Q: What chemical problem does this site on an archaeal DUF424 domain-containing protein pose for a nanobody?

A: It mixes greasy and aromatic side chains with acidic loops and exposed strand backbone. A binder has to cover the nonpolar surface while satisfying the polar groups it takes away from water. The structures and binding changes discussed here are all computed, not measured.

Q: The target is: MIYVKIHDTDEGTIIAMCDESLIGKVLEEGDLVIDLKDYSDFYVGDLVDPESIELPEHQKFNSANIVGKEAVETAIRQNLIKAENINKVMDVPYAHAYWMNPE

The starting nanobody is: QVQLQESGGGLVQPGGSLRLSCAASGFTFFNPIMSWVRQAPGEGREWVSDNSQFGAILYYADSVKGRFTIARDNVKNTLYLLMDSLKSDDTAVYYCARIDWDHETPRNYYYWGQGTQVTVSS

Predicted structure:
């Protein structure tokens, strides 16, 4: 199961996604920290089955912020992000992308 | 209008601690990547730390890793830099910056604060 939250702002639309199992955790490796304990509200929206959800194309969003294996795999399968844009911390994949103006 | 105002700098002995604050207004604070950048006398600006959208992802320069902590308070619209184990090499003016970035263009620091002086000396 994954969380999906869409934020509508004056500066654009954001999609935030996170594996349910990562909420409440802090991931730390080298230069990089992902804090899902203090900052989980950004991600905690609709809890969905990654196999059944249909995501809009990235052109609908100005940015995407995605943490976790299930969330990242879902986003790749549905062409929201590309595999080469994925980074890792403690073997947990994440992606953070901004785009100029959706179509 | 975008405004960034740093505070919390000062004179501190080696091994000491400081907390820098950056009060922000005029934009959706949680949205952009926010950064700390510093400039020592006679040198170019040096990147210190990035804090992702909303604040969940934190990235540090090697020179400050393990000593500095970046944090974002999205209720108070304030970015923080907690500096521990300060060294003389950390002496610089510290700037809060908002990054305007997209996939197709180079990283830009279009919006800067006025800076706060940190001086580490015995």

Numbering is sequential along each chain, with no antibody scheme. What happens to binding if we go with Thr28Asn/Asn31Trp in the binder's CDR1?

A: Thr28 rests on target Thr9, and its backbone hydrogen-bonds to Glu11. Asn31 bonds to target Glu11 and, through backbone, Tyr98. Predicted binding gets weaker. The mutant has no reliable pose, and neither mutation can be blamed alone.

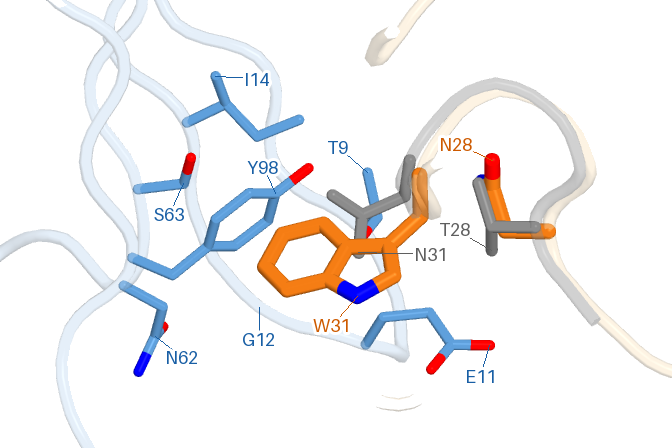
Thr28Asn/Asn31Trp near target Thr9, Glu11 and Tyr98, with old side chains gray, new ones orange and target residues blue. Each close-up shows one of several predicted models, with close polar atoms joined by dashes; the text goes by what most predictions agree on, which may be fewer bonds.

Q: What's the likely effect of Asn31His/Leu58Tyr?

A: Besides Asn31, this changes Leu58 in CDR2, which lies against target Val33 and pairs backbones with it. A large loss in binding is predicted. Either ring may fit poorly, but the complex is too uncertain to tell.

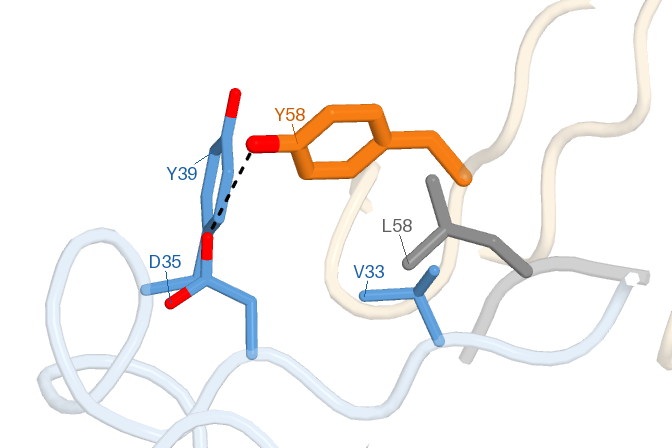
Leu58Tyr beside target Val33, Asp35 and Tyr39.

Q: How is the favourability of binding affected by Gly55Leu/Asp102Pro?

A: Gly55 in CDR2 grazes target Tyr39, and Asp102 in CDR3 leans on target Met100. Computed favourability goes down sharply, with no dependable pose. Leucine could crowd CDR2, or proline could distort CDR3.

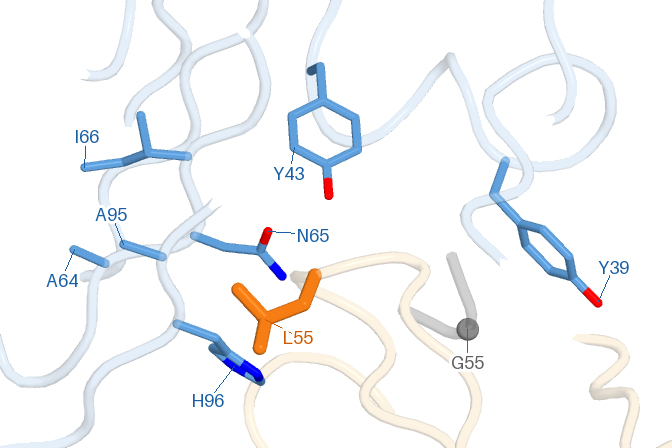
Gly55Leu laid onto the parent's pose, near target Tyr39, Tyr43 and Asn65.

Q: Summarise the binding consequence of Thr28Ser/Pro32Trp.

A: Thr28 contacts target Thr9 and Glu11, while Pro32, also in CDR1, only brushes target Tyr98. The prediction is greatly reduced binding. The new contacts are unclear, though tryptophan may be too bulky here.

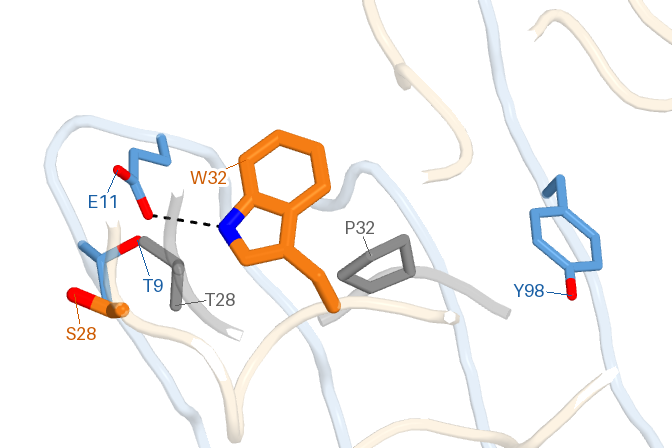
Thr28Ser/Pro32Trp with target Thr9, Glu11 and Tyr98.

Q: What impact does Phe54Ile/Ala56Leu, in CDR2, have on binding strength?

A: Phe54 lies against target Tyr39, Asp41 and Phe42. Ala56 pairs backbones with target Asp35 and touches Tyr39 and Tyr43. Modelled strength decreases steeply, and the mutant cannot be placed reliably. Leucine may overfill alanine's space, although either mutation could be responsible.

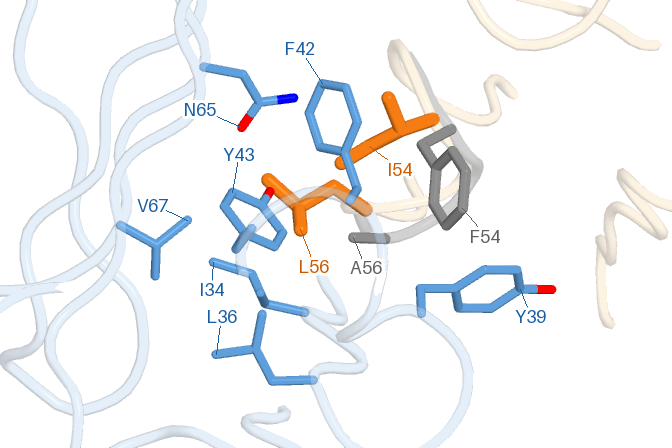
Phe54Ile/Ala56Leu laid onto the parent's pose, near target Tyr39, Phe42 and Tyr43.

Q: If the parent sequence, still the starting one, acquires only Phe54Asn, which way does binding move?

A: This removes the ring that meets target Tyr39, Asp41 and Phe42. Predicted binding moves far downward. No trustworthy pose emerges, but a smaller, polar side chain apparently does not suit this spot.

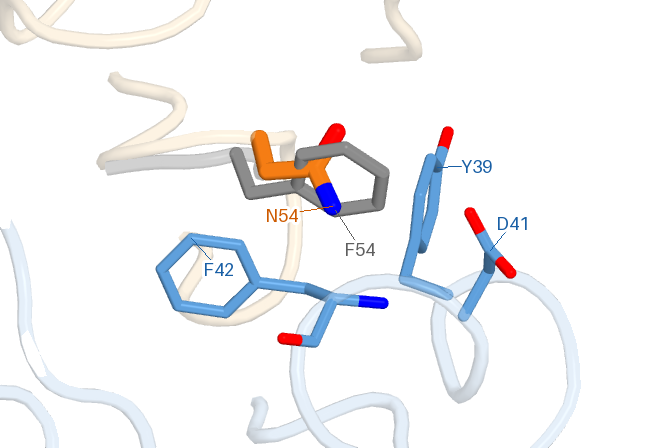
Phe54Asn beside target Tyr39, Asp41 and Phe42.

Q: What happens if we go with Phe54Gly?

A: The same ring goes, now with no side chain replacing it. Predicted binding improves greatly, and this becomes the parent sequence. Gly54 only skims target Tyr39 and Phe42. Binder Gln53 gains a backbone hydrogen bond to target Asn65, while Ala56 loses contact with target Tyr39. Since asparagine fares badly, the benefit plausibly comes from a close approach or backbone shape that glycine allows.

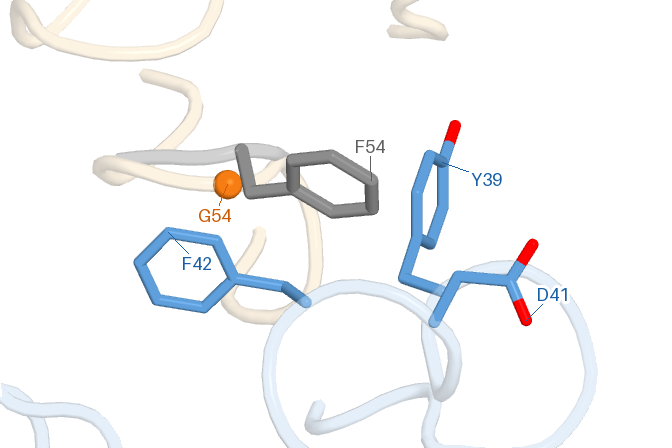
Phe54Gly beside target Tyr39, Asp41 and Phe42.

Q: What's the likely effect of Ala56Lys?

A: Ala56 now touches target Tyr43 and keeps its backbone bond with Asp35. A large loss in binding is expected. There is no credible pose to inspect, but a long, charged chain probably cannot fit where a methyl group sits, consistent with the earlier mutant containing Leu56.

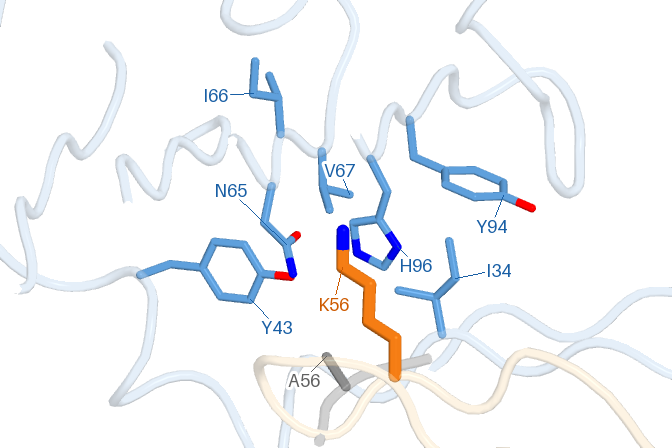
Ala56Lys laid onto the parent's pose, near target Ile34, Tyr43 and Val67.

Q: How does Tyr59Arg affect the favourability of binding?

A: Tyr59, in CDR2, rests on target Leu32. Computed favourability goes up, and the mutation is carried forward. Arg59 still covers Leu32. Binder Asn31 regains its backbone bond to target Tyr98, Asp102 and His103 touch target Met100 and Ala97, and binder Asp62 no longer sits close to target Asp31. A positive charge may suit this acidic neighbourhood, though Arg59 shows no salt bridge.

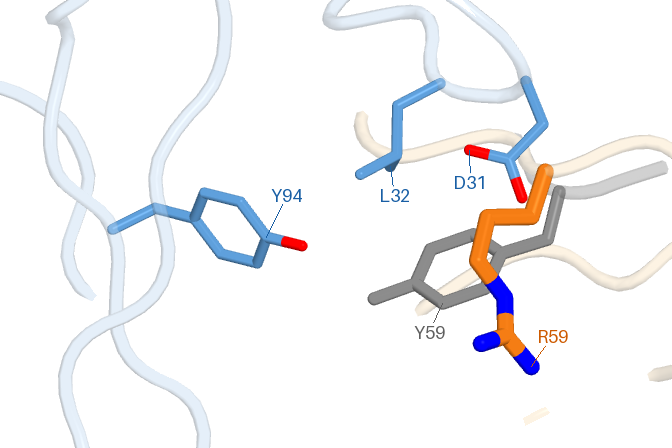
Tyr59Arg with target Asp31, Leu32 and Tyr94.

Q: Summarise the consequence of Pro32Ile.

A: Pro32 makes only glancing contact with target Tyr98. Reduced binding is predicted. Ile32 reaches target Glu11, but binder Asn31 loses its hydrogen bond there, and Phe30 leaves target Thr9 and Ile14. Proline may help by shaping CDR1 for its neighbours.

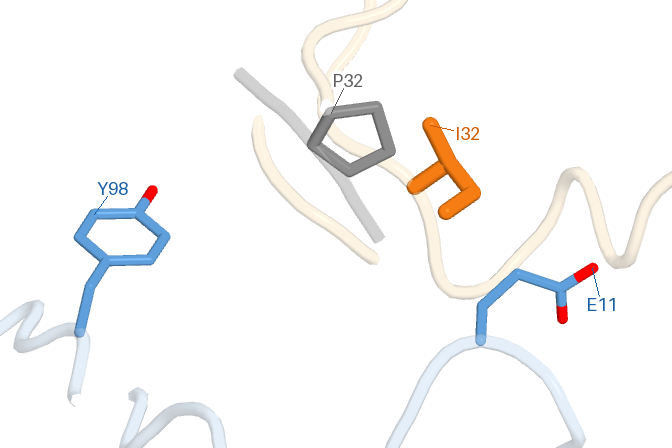
Pro32Ile with target Glu11 and Tyr98.

Q: Identify the impact of Arg98Tyr on binding strength.

A: The binder's Arg98, in CDR3, scarcely reaches target Glu11. Modelled strength decreases greatly, leaving the pose uncertain. So faint a contact does not explain this; arginine may support the loop or offset nearby negative charge.

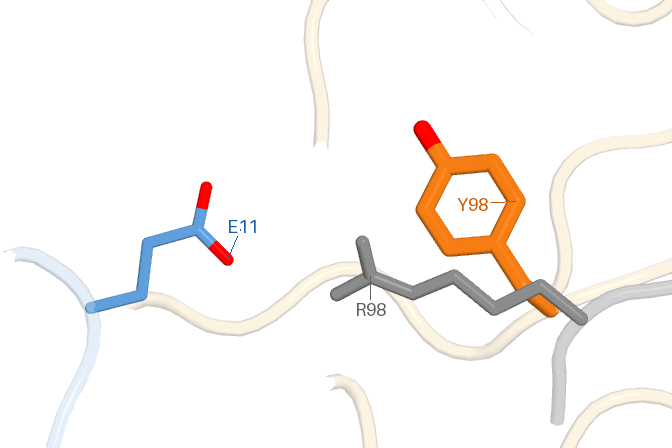
Arg98Tyr near target Glu11.

Q: If the parent sequence acquires Asn31Gly, which way does binding move?

A: Asn31 touches target Ile14 and bonds to Glu11 and Tyr98. The expected direction is downward. Gly31 loses those bonds and hardly meets Ile14, and binder Gln53 loses its hold on target His96. Asparagine's compact amide seems useful, which also fits the mutants with rings here.

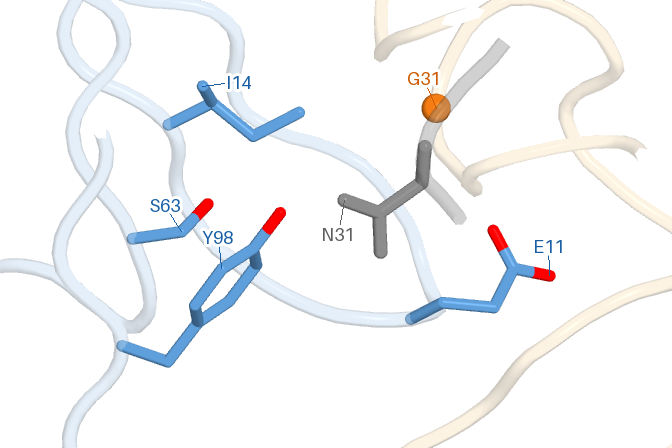
Asn31Gly among target Glu11, Ile14, Ser63 and Tyr98.

Q: What happens to binding with Ile33Ala?

A: Ile33, in CDR1, lies against target Tyr98. Predicted binding is roughly unchanged, and the parent sequence keeps isoleucine. Ala33 has no steady contact, and binder Asn31 and Gln53 lose hydrogen bonds. Thr28 gains one to target Glu11, which may partly compensate.

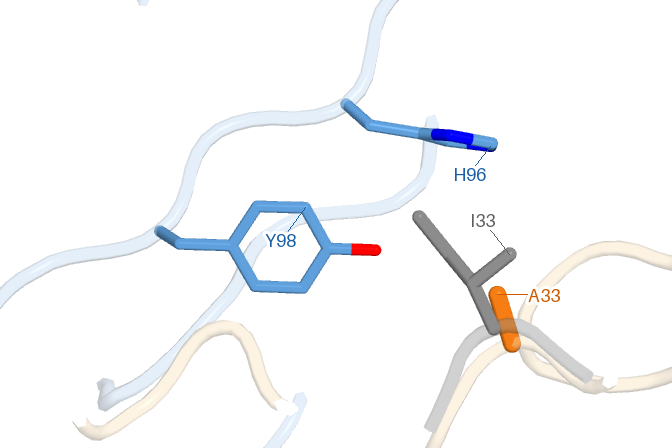
Ile33Ala beside target His96 and Tyr98.

Q: What's the likely effect of Gly55Val?

A: Gly55 only just meets target Tyr39. A large loss in binding is predicted, with no settled pose. Together with the mutant containing Leu55, this suggests that the turn needs glycine's flexibility or lacks room for a branched side chain.

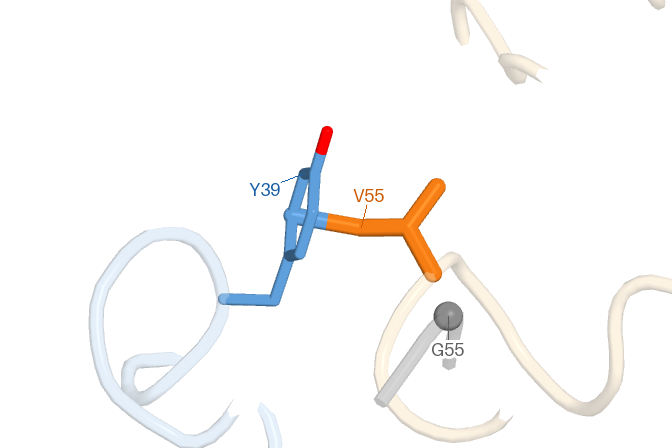
Gly55Val near target Tyr39.

Q: How is the favourability of binding affected by Gln53Glu?

A: Gln53, in CDR2, nestles among target Ile14, Phe42, His96 and Tyr98, and hydrogen-bonds to Ser63, Asn65 and His96. Computed favourability goes down. Glu53 keeps the packing and adds bonds to target Tyr98, but loses those to Asn65. Enclosing a charge probably costs more than enclosing an amide, and a carboxylate cannot donate hydrogen bonds.

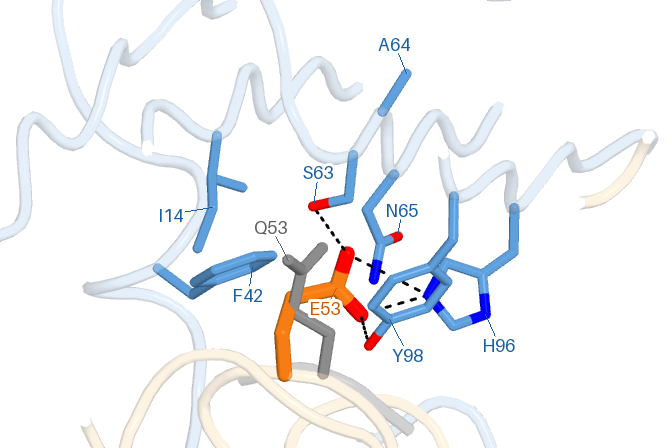
Gln53Glu among target Phe42, Ser63, Asn65, His96 and Tyr98.

Q: Summarise the binding consequence of Phe30Ile/Leu58Met.

A: Phe30, in CDR1, touches target His7, Thr9, Ile14 and Phe42, and Leu58 pairs with and rests on target Val33. Enhanced binding is predicted, so both mutations join the parent sequence. Ile30 retains only His7. Met58 keeps leucine's contacts and extends to target Asp35 and Tyr39. Binder Ser52, Ala56 and Ile57 gain packing, though Asn31 and His103 lose bonds to target Glu11 and Tyr98, respectively. Flexible methionine may seat CDR2 more snugly, but the credit cannot be assigned to either mutation.

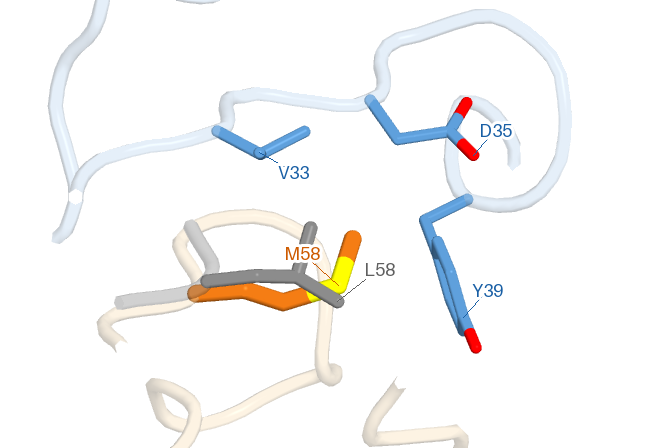
Leu58Met beside target Val33, Asp35 and Tyr39.

Q: What impact does Ile30Gln have on binding strength?

A: Ile30 leans on target His7. Modelled strength decreases. Gln30 hydrogen-bonds to His7 and touches target Phe42, but binder Asn31 and Ile33 lose their backbone bonds to target Tyr98. The new contacts may pull CDR1 out of position.

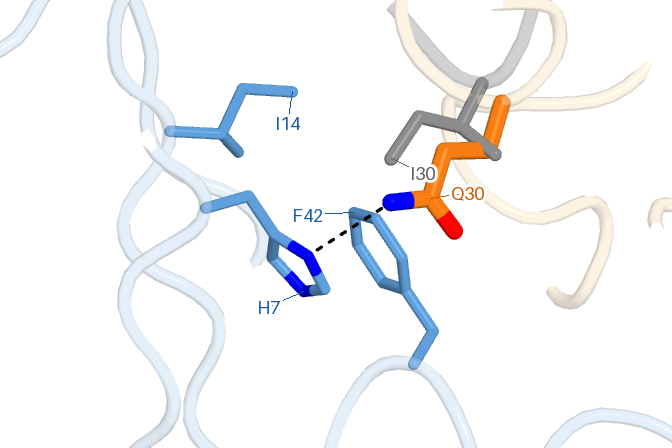
Ile30Gln with target His7, Ile14 and Phe42.

Q: If the parent sequence acquires Gln53Tyr, which way does binding move?

A: Gln53 still sits among target Ile14, Phe42 and Tyr98, bonded to Ser63, Asn65 and His96. Predicted binding moves far downward. Tyr53 keeps only the Ile14 contact, and binder Thr28 and Ile30 lose contacts with target Thr9 and His7. The ring is probably too large for the recess and unable to reproduce the amide's bonds.

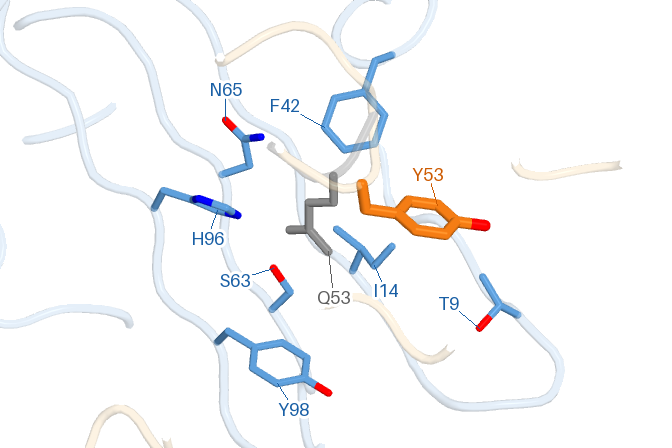
Gln53Tyr among target Ile14, Phe42, Ser63, Asn65 and His96.

Q: Which sequence ranks highest overall?

A: The one carrying Phe30Ile/Phe54Gly/Leu58Met/Tyr59Arg, which has a confidently modelled interface and is predicted to bind far better than the start: QVQLQESGGGLVQPGGSLRLSCAASGFTFINPIMSWVRQAPGEGREWVSDNSQGGAIMRYADSVKGRFTIARDNVKNTLYLLMDSLKSDDTAVYYCARIDWDHETPRNYYYWGQGTQVTVSS

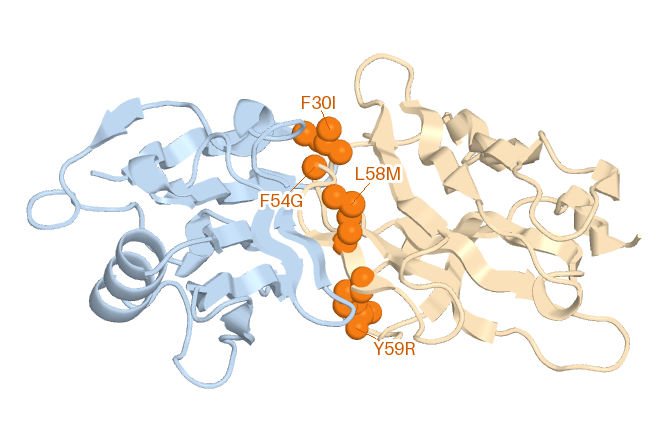
The whole final complex, with the target pale blue, the binder pale orange and side chains that differ from the start as orange spheres.

Q: What does this target want from a binder?

A: The predictions favor an interface built around CDR2 and the adjoining framework. Binder Ala56, Met58 and Tyr60 pair backbones with target Asp35, Val33 and Asp31, while Ile57 covers target Ile34 and Tyr94. Binder position 53 does best with glutamine's neutral amide, reaching target Ser63 and His96, followed by glycines at 54 and 55 and a small residue at 56. Arginine is preferred over tyrosine at 59, and methionine at 58 is favored together with isoleucine at 30.

In CDR1, the predictions favor keeping Thr28, Asn31 and Pro32 near target Thr9, Glu11 and Tyr98, while position 33 tolerates alanine. They argue against negative charge or a ring at 53, larger side chains at 54 through 56, glutamine at 30 and tyrosine in place of Arg98. Sparse contact with the target does not make a residue safe to replace.